# Side-chain substitutions in an antibody Fv modelled against a RelE/StbE toxin

The target is a RelE/StbE-family mRNA interferase toxin from a type II toxin-antitoxin system of Candidatus Uhrbacteria.

Target sequence: MYVIVPSKRFRRQVKQLRKADSKLLDQLNGAIETLRLGKTLPRQNNDHSLMGSMRKFRECHIAPDWLLIYRKDEKVLLLELTATGTHTKLFD

Starting Fv: VH: QVQLKESGPGLVAPSQSLSITCTVSGFSLTNSFVHWVRQPPGKGLEWLGMMVADGNEFYNSALKSRLSISKDNSKSQVFLKMNSLQTDDTAMYYCASTVILLDELRVYWGQGTSVTVSS VL: DIVMTQSPSSLAMSVGQKVTMNCKSSQSLHKNYLGKYYLAWYQQKPGQSPKLLIYFASTRDSGVPDRFIGSGSGTDFTLTISSVEAEDLADYFCQQYDKVPYTFGGGTKVEIK

Predicted complex (target, then binder):
Amino acid sequence: MYVIVPSKRFRRQVKQLRKADSKLLDQLNGAIETLRLGKTLPRQNNDHSLMGSMRKFRECHIAPDWLLIYRKDEKVLLLELTATGTHTKLFD
Amino acid sequence: QVQLKESGPGLVAPSQSLSITCTVSGFSLTNSFVHWVRQPPGKGLEWLGMMVADGNEFYNSALKSRLSISKDNSKSQVFLKMNSLQTDDTAMYYCASTVILLDELRVYWGQGTSVTVSS
Amino acid sequence: DIVMTQSPSSLAMSVGQKVTMNCKSSQSLHKNYLGKYYLAWYQQKPGQSPKLLIYFASTRDSGVPDRFIGSGSGTDFTLTISSVEAEDLADYFCQQYDKVPYTFGGGTKVEIK
């Protein structure tokens, strides 16, 4: 089991998502729980490493244009929740 | 409306296998975790295992060698199989679903199905 | 596995009295990303399926009366019924859902005199 470490950015984004789309929030929370249990996400989440200097981070699709950016530290069993949002909001 | 209903054999002979079906409605198996829990007559609840969203399984460590959980998303069914039954496996068997939300938990229980292991 | 130990195993109370029952885990439970412990309390009335009362140690499920109060942290958790009613006749179980297997406590039977 992993210990969850949310960023300040992630906490704010979840608050906004809760107000805007409760179904998408449920999907996000389901993915986070799967990761906390130490399991890989299903293929439809398209979970993969980011490129370049960000390659220690992973990206998965909670919905077609809604992402979760996270990092696992397997040595100390930490699950760092970095950000969640649309591709535009996260990378522009 | 969320519903779960267990369907099982009722009576099983010792050393035989148990198969129970949990039929769910009112929610998607892809967004919820389905658990199996049993309760011997007059006794407490024992967690048997779960299937998480999208097909990963976890089992009670003491019973793991005898248990198998599977699902059929198209039929909205989750299955429990338990091998090598003995009389102390006599219990009410429940399926239950959970959805973990930001600051809440939703849990729905089936009505249970009674299984008696007797010769 | 995390062993959950409940006490007392049974008690009998008159309507209006305060009921306190305890649940102890064999190791400290973790918290979710909102700082809430992965611990639930269930009520099971005679002949019925369990019903969720409290989740994340202290949050009441929808429709659960204010008299049901969950508290505690780490390894020590408490369910209190501030003024018990006749309808509270039931078995009460705690469950940790921090670490697989998701173990239950042995239960506390509450009887009404």

Heavy- and light-chain residues carry the prefixes H: and L:, target residues carry none, and numbering is sequential along each chain. The site centres on a helical stretch from Asp26 to Leu37, followed by a loop bearing Lys39 and Pro42. It also takes in the strand residues Ile4 and Pro6 and the helical residues Phe10, Arg11 and Arg18.

Every structure and every effect on binding described here comes from computation, not experiment. Each mutant is made from the running best, initially the starting Fv, and compared with it.

## 1. H:I100Y

H:Ile100 in CDR-H3 rests against Glu33 of the target helix. With tyrosine in its place, the modelled interface deteriorates. The mutant cannot be positioned reliably, so its contacts are unknown, but a large aromatic ring may be too bulky this close to the helix.

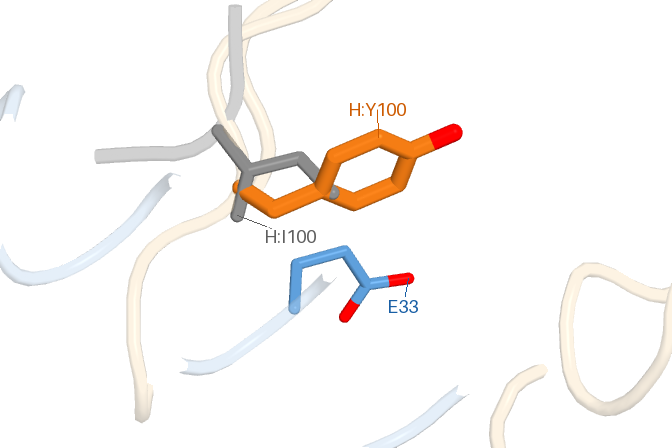
H:I100Y beside Glu33, with the old side chain in gray, the new one in orange and the target in blue. The close-ups each come from a single predicted structure, whose polar contacts are dashed; only those that persist from model to model count as bonds in the text.

## 2. H:N56S

This substitution shortens H:Asn56, a CDR-H2 residue lying against Lys39. The mutant ranks worse, and its placement is too uncertain to show new contacts. Serine remains polar but may lack the reach or the amide group that suits this loop.

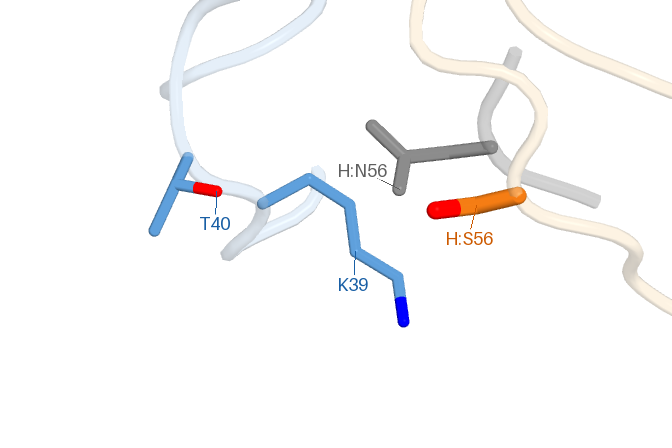
H:N56S with the target's Lys39 and Thr40.

## 3. H:D103F and L:Y102F

H:Asp103 in CDR-H3 forms a salt bridge with Arg18, while L:Tyr102 in CDR-L3 only grazes Glu33, Arg36 and Leu37. Changing both to phenylalanine is predicted to diminish binding, and no dependable complex emerges. Loss of the charge pair is a plausible cause, although it cannot be separated from loss of the tyrosine hydroxyl.

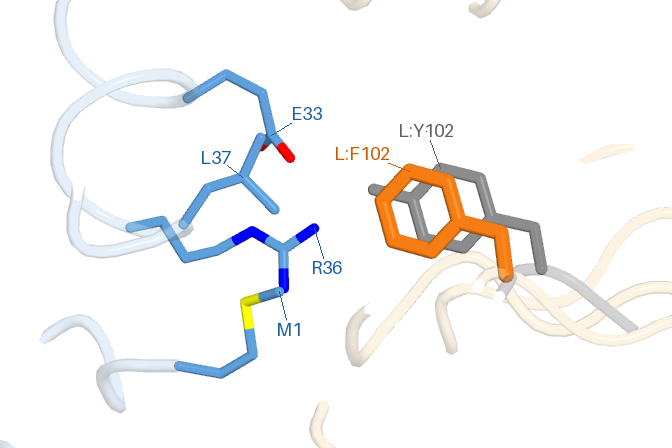
L:Y102F among Met1, Glu33, Arg36 and Leu37.

## 4. L:Y38K

L:Tyr38 in CDR-L1 lies against Arg36. The lysine mutant scores level with the running best and is not retained. Its positive charge sits near Arg36, which loses a backbone hydrogen bond from L:Tyr97 and a salt bridge with L:Asp98. Meanwhile L:Tyr102 gains a hydrogen bond to Arg36 and H:Leu101 meets Leu25, so the gains may offset the losses.

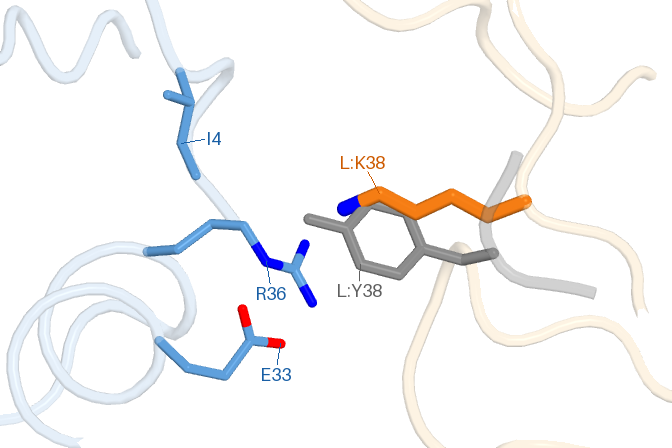
L:Y38K with Ile4, Glu33 and Arg36.

## 5. H:L102M

Methionine replaces H:Leu102, a CDR-H3 residue in contact with Leu25. The ranking is essentially unchanged, and leucine stays. The methionine settles against Pro6, Phe10 and Val14, apparently exchanging one hydrophobic contact surface for another of similar value.

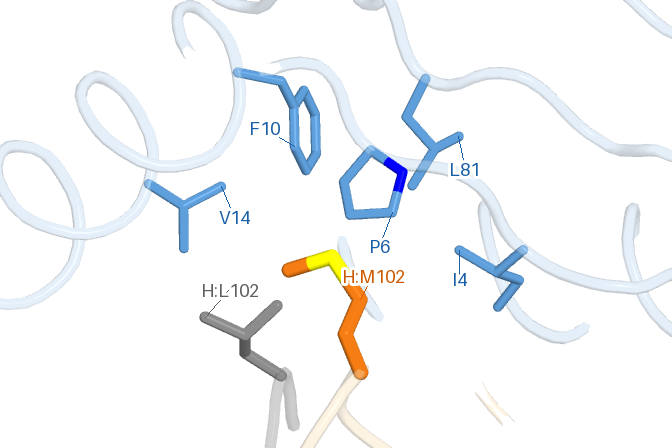
H:L102M near Ile4, Pro6, Phe10, Val14 and Leu81, with the old binder superimposed on the new pose.

## 6. H:N56E

H:Asn56, the neighbour of Lys39, now becomes glutamate. The modelled interface deteriorates sharply. An acid beside a lysine might seem favourable, but the model yields no trustworthy arrangement in which to look for a salt bridge. Since serine also loses ground, the position may need asparagine's particular size and neutral amide.

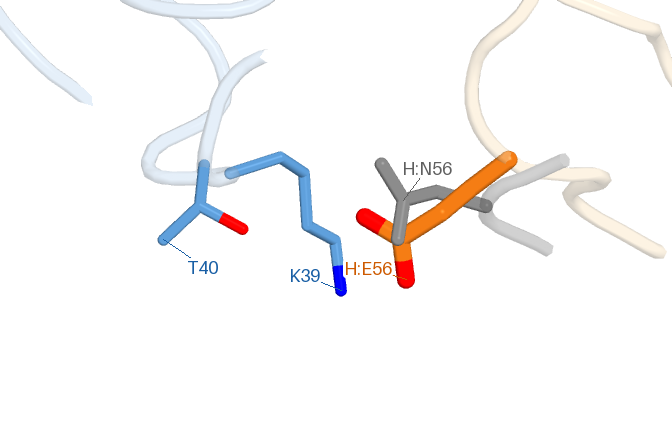
H:N56E next to Lys39 and Thr40.

## 7. L:Y33Q

L:Tyr33 in CDR-L1 covers Ile4, Pro6 and Phe10 and makes a hydrogen bond to Asn29. Glutamine here scores below the running best, with the binding geometry left unresolved. Its amide can still form hydrogen bonds, but probably cannot replace a broad ring over this nonpolar patch.

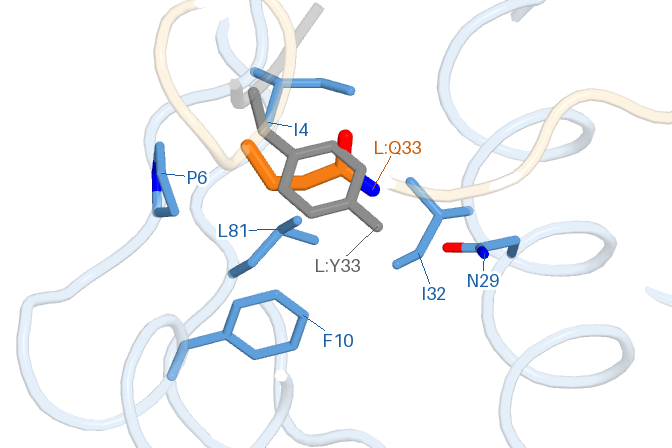
L:Y33Q with Ile4, Pro6, Phe10, Asn29, Ile32 and Leu81.

## 8. H:V99N

H:Val99 in CDR-H3 has no persistent contact with the target. Substituting asparagine is predicted to boost binding, and this mutant becomes the running best. The new side chain just brushes Asp26. So light a contact does not fully explain the gain, though an amide plausibly suits these polar surroundings better than valine does.

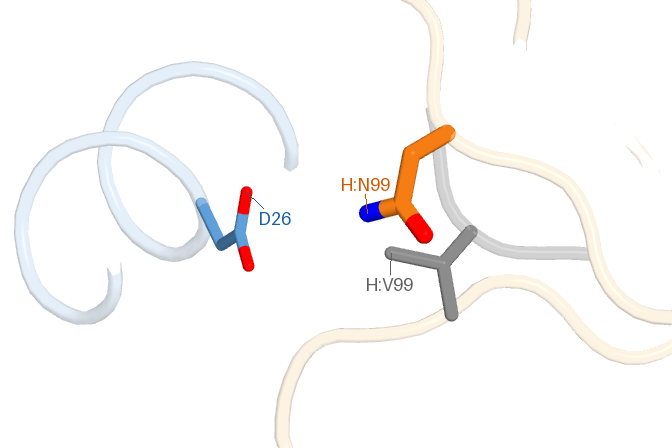
H:V99N beside Asp26.

## 9. H:D54G

In CDR-H2, H:Asp54 contacts Pro42 and Gln44 and hydrogen-bonds to the latter. Replacing it with glycine makes no appreciable difference to the score, so aspartate is kept. Glycine has only marginal contact with Thr34 and Pro42. The bond to Gln44 therefore seems to contribute little, perhaps because water can satisfy the same groups.

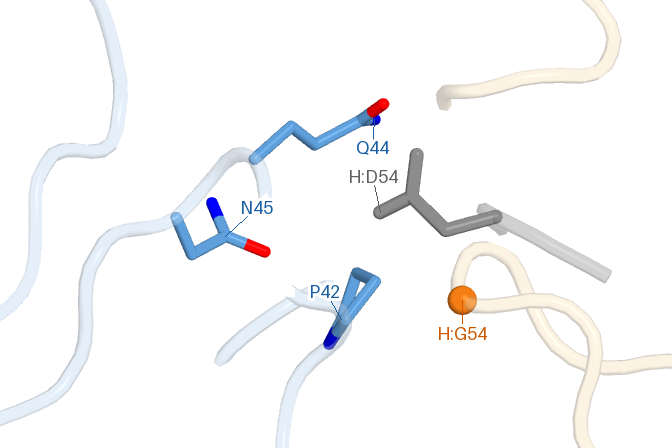
H:D54G with Pro42, Gln44 and Asn45.

## 10. H:V52I and H:I100V

H:Val52 in CDR-H2, which skims Thr34, grows by one carbon, while H:Ile100, against Glu33, shrinks by one. The modelled interface improves, and both substitutions enter the running best. H:Ile52 now meets Gly30, which H:Phe33 ceases to contact, and H:Val100 remains against Glu33. The pair may fit the helix more closely, with isoleucine occupying the space beside a glycine, but neither substitution can be credited alone.

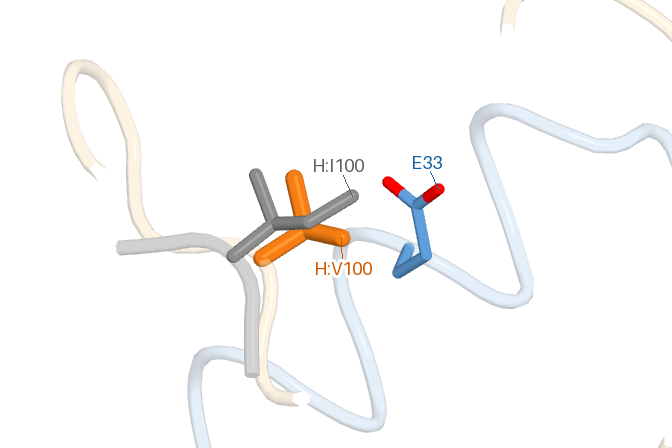
H:I100V against Glu33.

## 11. H:A53N

Asparagine replaces H:Ala53, which sits against Pro42 from CDR-H2. The mutant ranks about the same and is set aside. H:Asn53 keeps the proline contact, and elsewhere H:Phe33 meets Gly30, H:Asn56 meets Lys39 and H:Leu101 meets Leu25. These additions bring no net benefit, and the amide itself finds no evident hydrogen-bond partner.

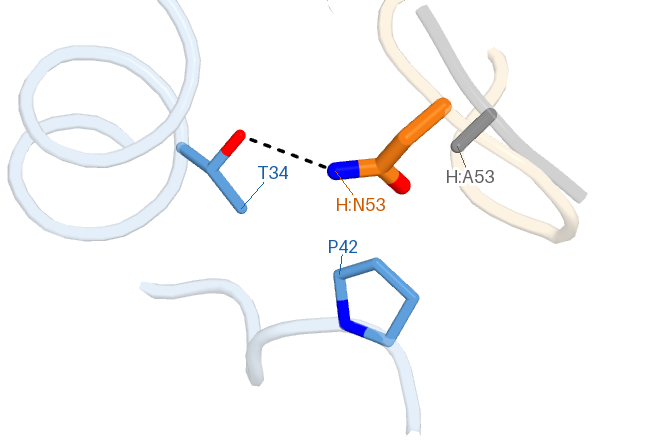
H:A53N near Thr34 and Pro42.

## 12. H:L101G

H:Leu101 in CDR-H3 presses against Asn29 in the running best, and glycine removes its side chain entirely. This mutant scores far above its parent and becomes the running best. H:Gly101 scarcely contacts Asn29, but H:Asn99 now lies against Asp26 and hydrogen-bonds to its backbone, and H:Asn56 regains Lys39. Less bulk, or glycine's greater backbone freedom, probably lets the loop settle against the helix.

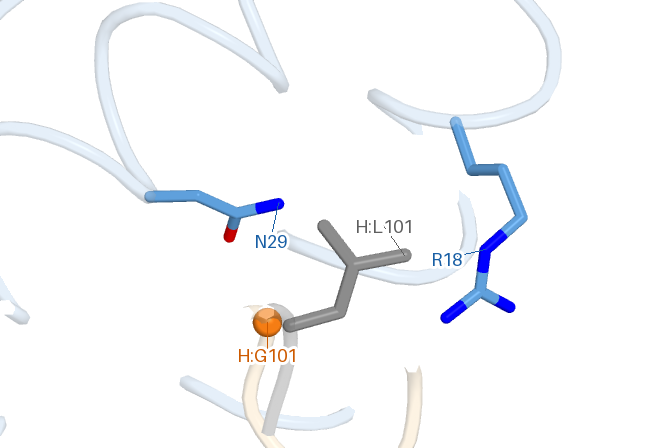
H:L101G with Arg18 and Asn29.

## 13. H:N99G

At this stage H:Asn99 rests on Asp26 and hydrogen-bonds to both the Asp26 backbone and Asn29. Glycine is predicted to diminish binding, so asparagine stays. H:Gly99 makes no lasting contact with the target. As both valine and glycine rank worse than asparagine, a polar side chain able to reach the helix appears useful here.

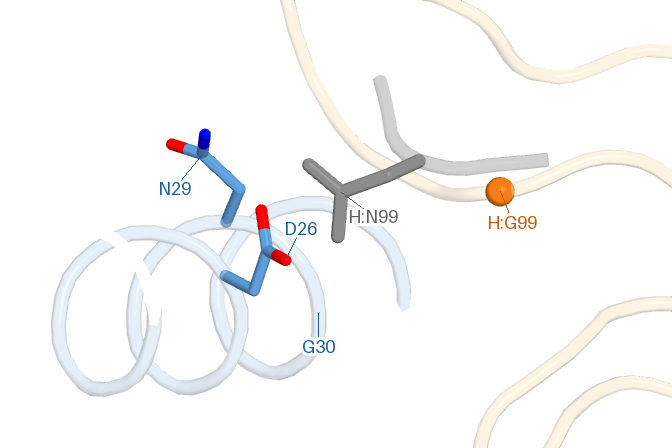
H:N99G with Asp26, Asn29 and Gly30.

## 14. H:Asn99 and H:Gly101 background with L:Y33L

L:Tyr33, which now lies across Pro6 and Arg11, is changed to leucine. The mutant ranks far worse. Leucine retains only Pro6, and H:Asn56 loses its contact with Lys39. Neither polar glutamine nor hydrophobic leucine matches tyrosine, which suggests that the position depends on the reach and flat face of the ring, possibly along with its hydroxyl.

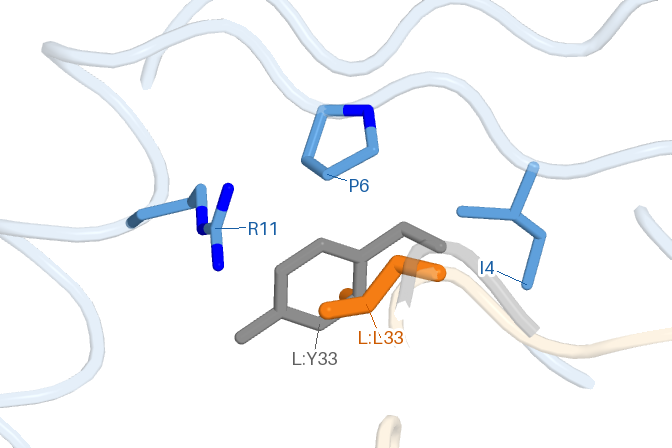
L:Y33L with Ile4, Pro6 and Arg11.

## 15. H:F33Q

H:Phe33 in CDR-H1 contacts Glu33 and Leu37 of the target. With glutamine the score holds steady, and the running best stands. H:Gln33 reaches those residues only lightly, and H:Asn99 loses its contacts with Asp26 and Asn29. CDR-H2 seems to compensate, as H:Ile52 meets Leu37 and H:Asp54 lies against Thr34 and hydrogen-bonds to it.

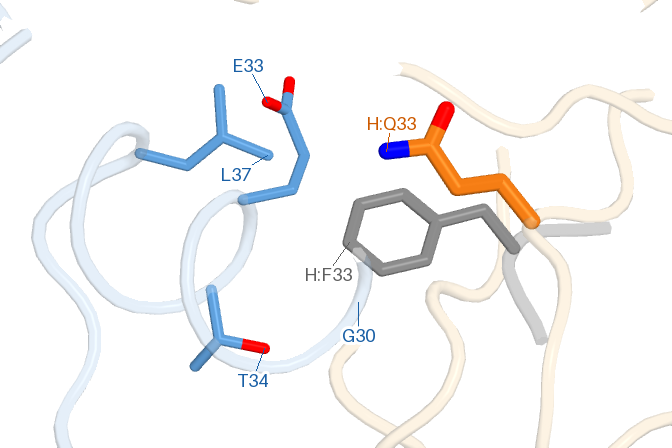
H:F33Q among Gly30, Glu33, Thr34 and Leu37.

## 16. H:F33E

The same H:Phe33, against Glu33 and Leu37, is replaced by glutamate. Predicted binding is again about the same, and phenylalanine is retained. The new acid lies near the like charge of the target's Glu33. As with glutamine, the H:Asn99 contacts disappear while H:Ile52 gains Leu37 and H:Asp54 gains Thr34. A similar readjustment may absorb both the loss of the ring and any repulsion.

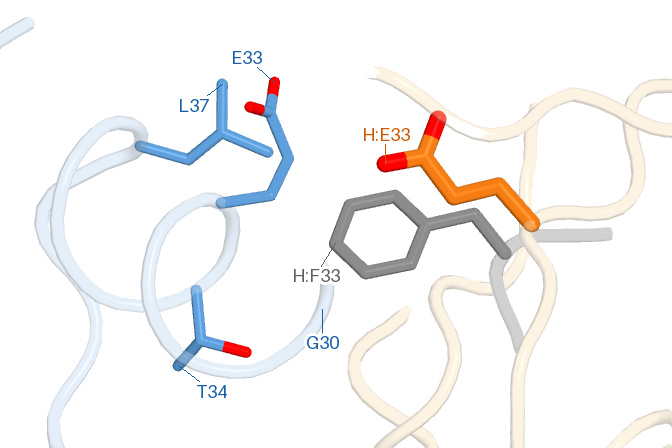
H:F33E among Gly30, Glu33, Thr34 and Leu37.

## 17. L:Y38L

Leucine takes the place of L:Tyr38, which flanks Arg36. The result scores far below the running best. L:Leu38 hardly reaches the arginine, and H:Asn99 loses Asp26 and Asn29, although H:Asp54 gains a hydrogen bond to Thr34 and L:Val100 contacts Met1. The H:Phe33 mutants tolerate the same H:Asn99 losses, so reduced contact with Arg36 is the likelier cause. Lysine's neutral result, albeit in an earlier background, hints that length or a polar tip matters more than aromaticity.

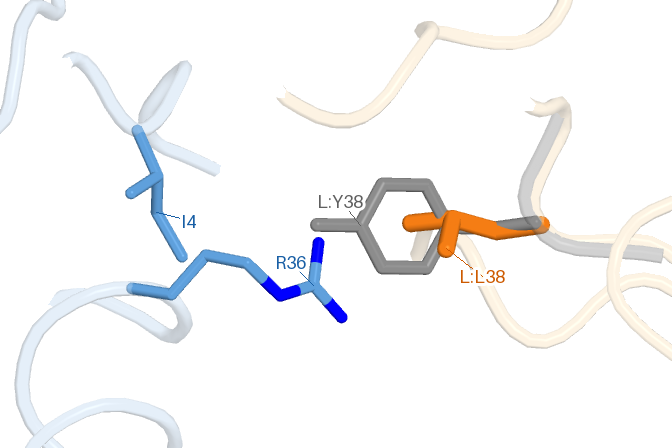
L:Y38L with Ile4 and Arg36.

## 18. H:L102I

H:Leu102, now against Pro6 and Phe10, is exchanged for its isomer isoleucine. The modelled interface neither improves nor deteriorates, and leucine is kept. Isoleucine contacts the same residues. Together with the methionine result, this suggests that the patch accepts hydrophobic side chains of this size regardless of branching.

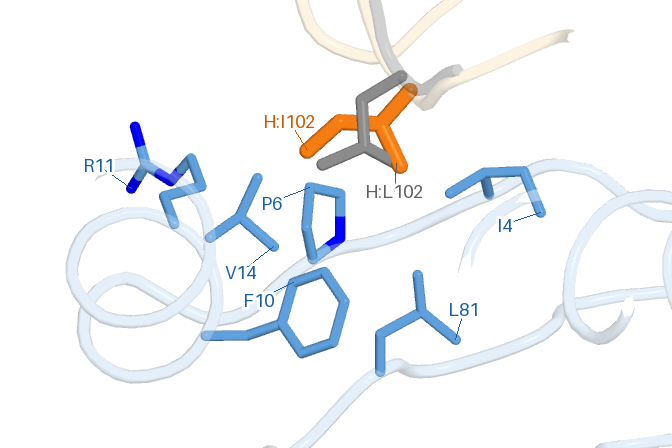
H:L102I with Ile4, Pro6, Phe10, Arg11, Val14 and Leu81.

## The resulting design

The best design overall is mutant 12, which carries H:V52I, H:V99N, H:I100V and H:L101G with an unchanged light chain. It ranks far better than the starting Fv, and its interface is predicted with confidence.

Final Fv: VH: QVQLKESGPGLVAPSQSLSITCTVSGFSLTNSFVHWVRQPPGKGLEWLGMMIADGNEFYNSALKSRLSISKDNSKSQVFLKMNSLQTDDTAMYYCASTNVGLDELRVYWGQGTSVTVSS VL: DIVMTQSPSSLAMSVGQKVTMNCKSSQSLHKNYLGKYYLAWYQQKPGQSPKLLIYFASTRDSGVPDRFIGSGSGTDFTLTISSVEAEDLADYFCQQYDKVPYTFGGGTKVEIK

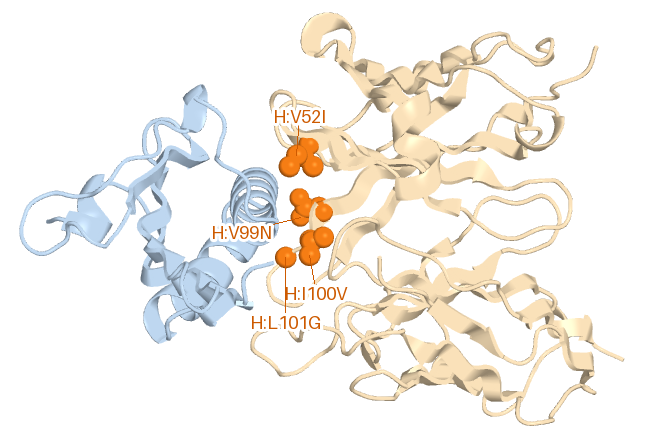
The final complex, with the target in pale blue, the binder in pale orange and the side chains that differ from the start as orange spheres.

## What the target wants from a binder

The predictions favour a CDR-H3 with little bulk against the central helix. This means glycine at H:101 and an asparagine at H:99 that can hydrogen-bond to Asn29 and the Asp26 backbone. A small branched residue at H:100 suits Glu33, although valine's advantage is seen only together with H:Ile52. Leucine, isoleucine or methionine at H:102 serves for Pro6 and Phe10.

On the light chain, the models favour tyrosine at L:33, over Pro6 and Arg11, and a long side chain such as tyrosine at L:38, beside Arg36. That arginine is also held by backbone hydrogen bonds from L:Tyr97 and L:Asp98 and a salt bridge from the latter. Further modelled salt bridges join H:Asp103 and H:Glu104 to Arg18, and H:Arg106 to Asp26, though none is tested by a single substitution. Beside Lys39, asparagine is preferred at H:56, whereas H:33, H:53 and H:54 tolerate the replacements tried.

The predictions argue against tyrosine at H:100, leucine at H:101, valine or glycine at H:99, and the paired substitutions H:D103F and L:Y102F. They also disfavour serine at H:56 and glutamine at L:33, and they strongly disfavour glutamate at H:56 and leucine in place of either L:Tyr33 or L:Tyr38.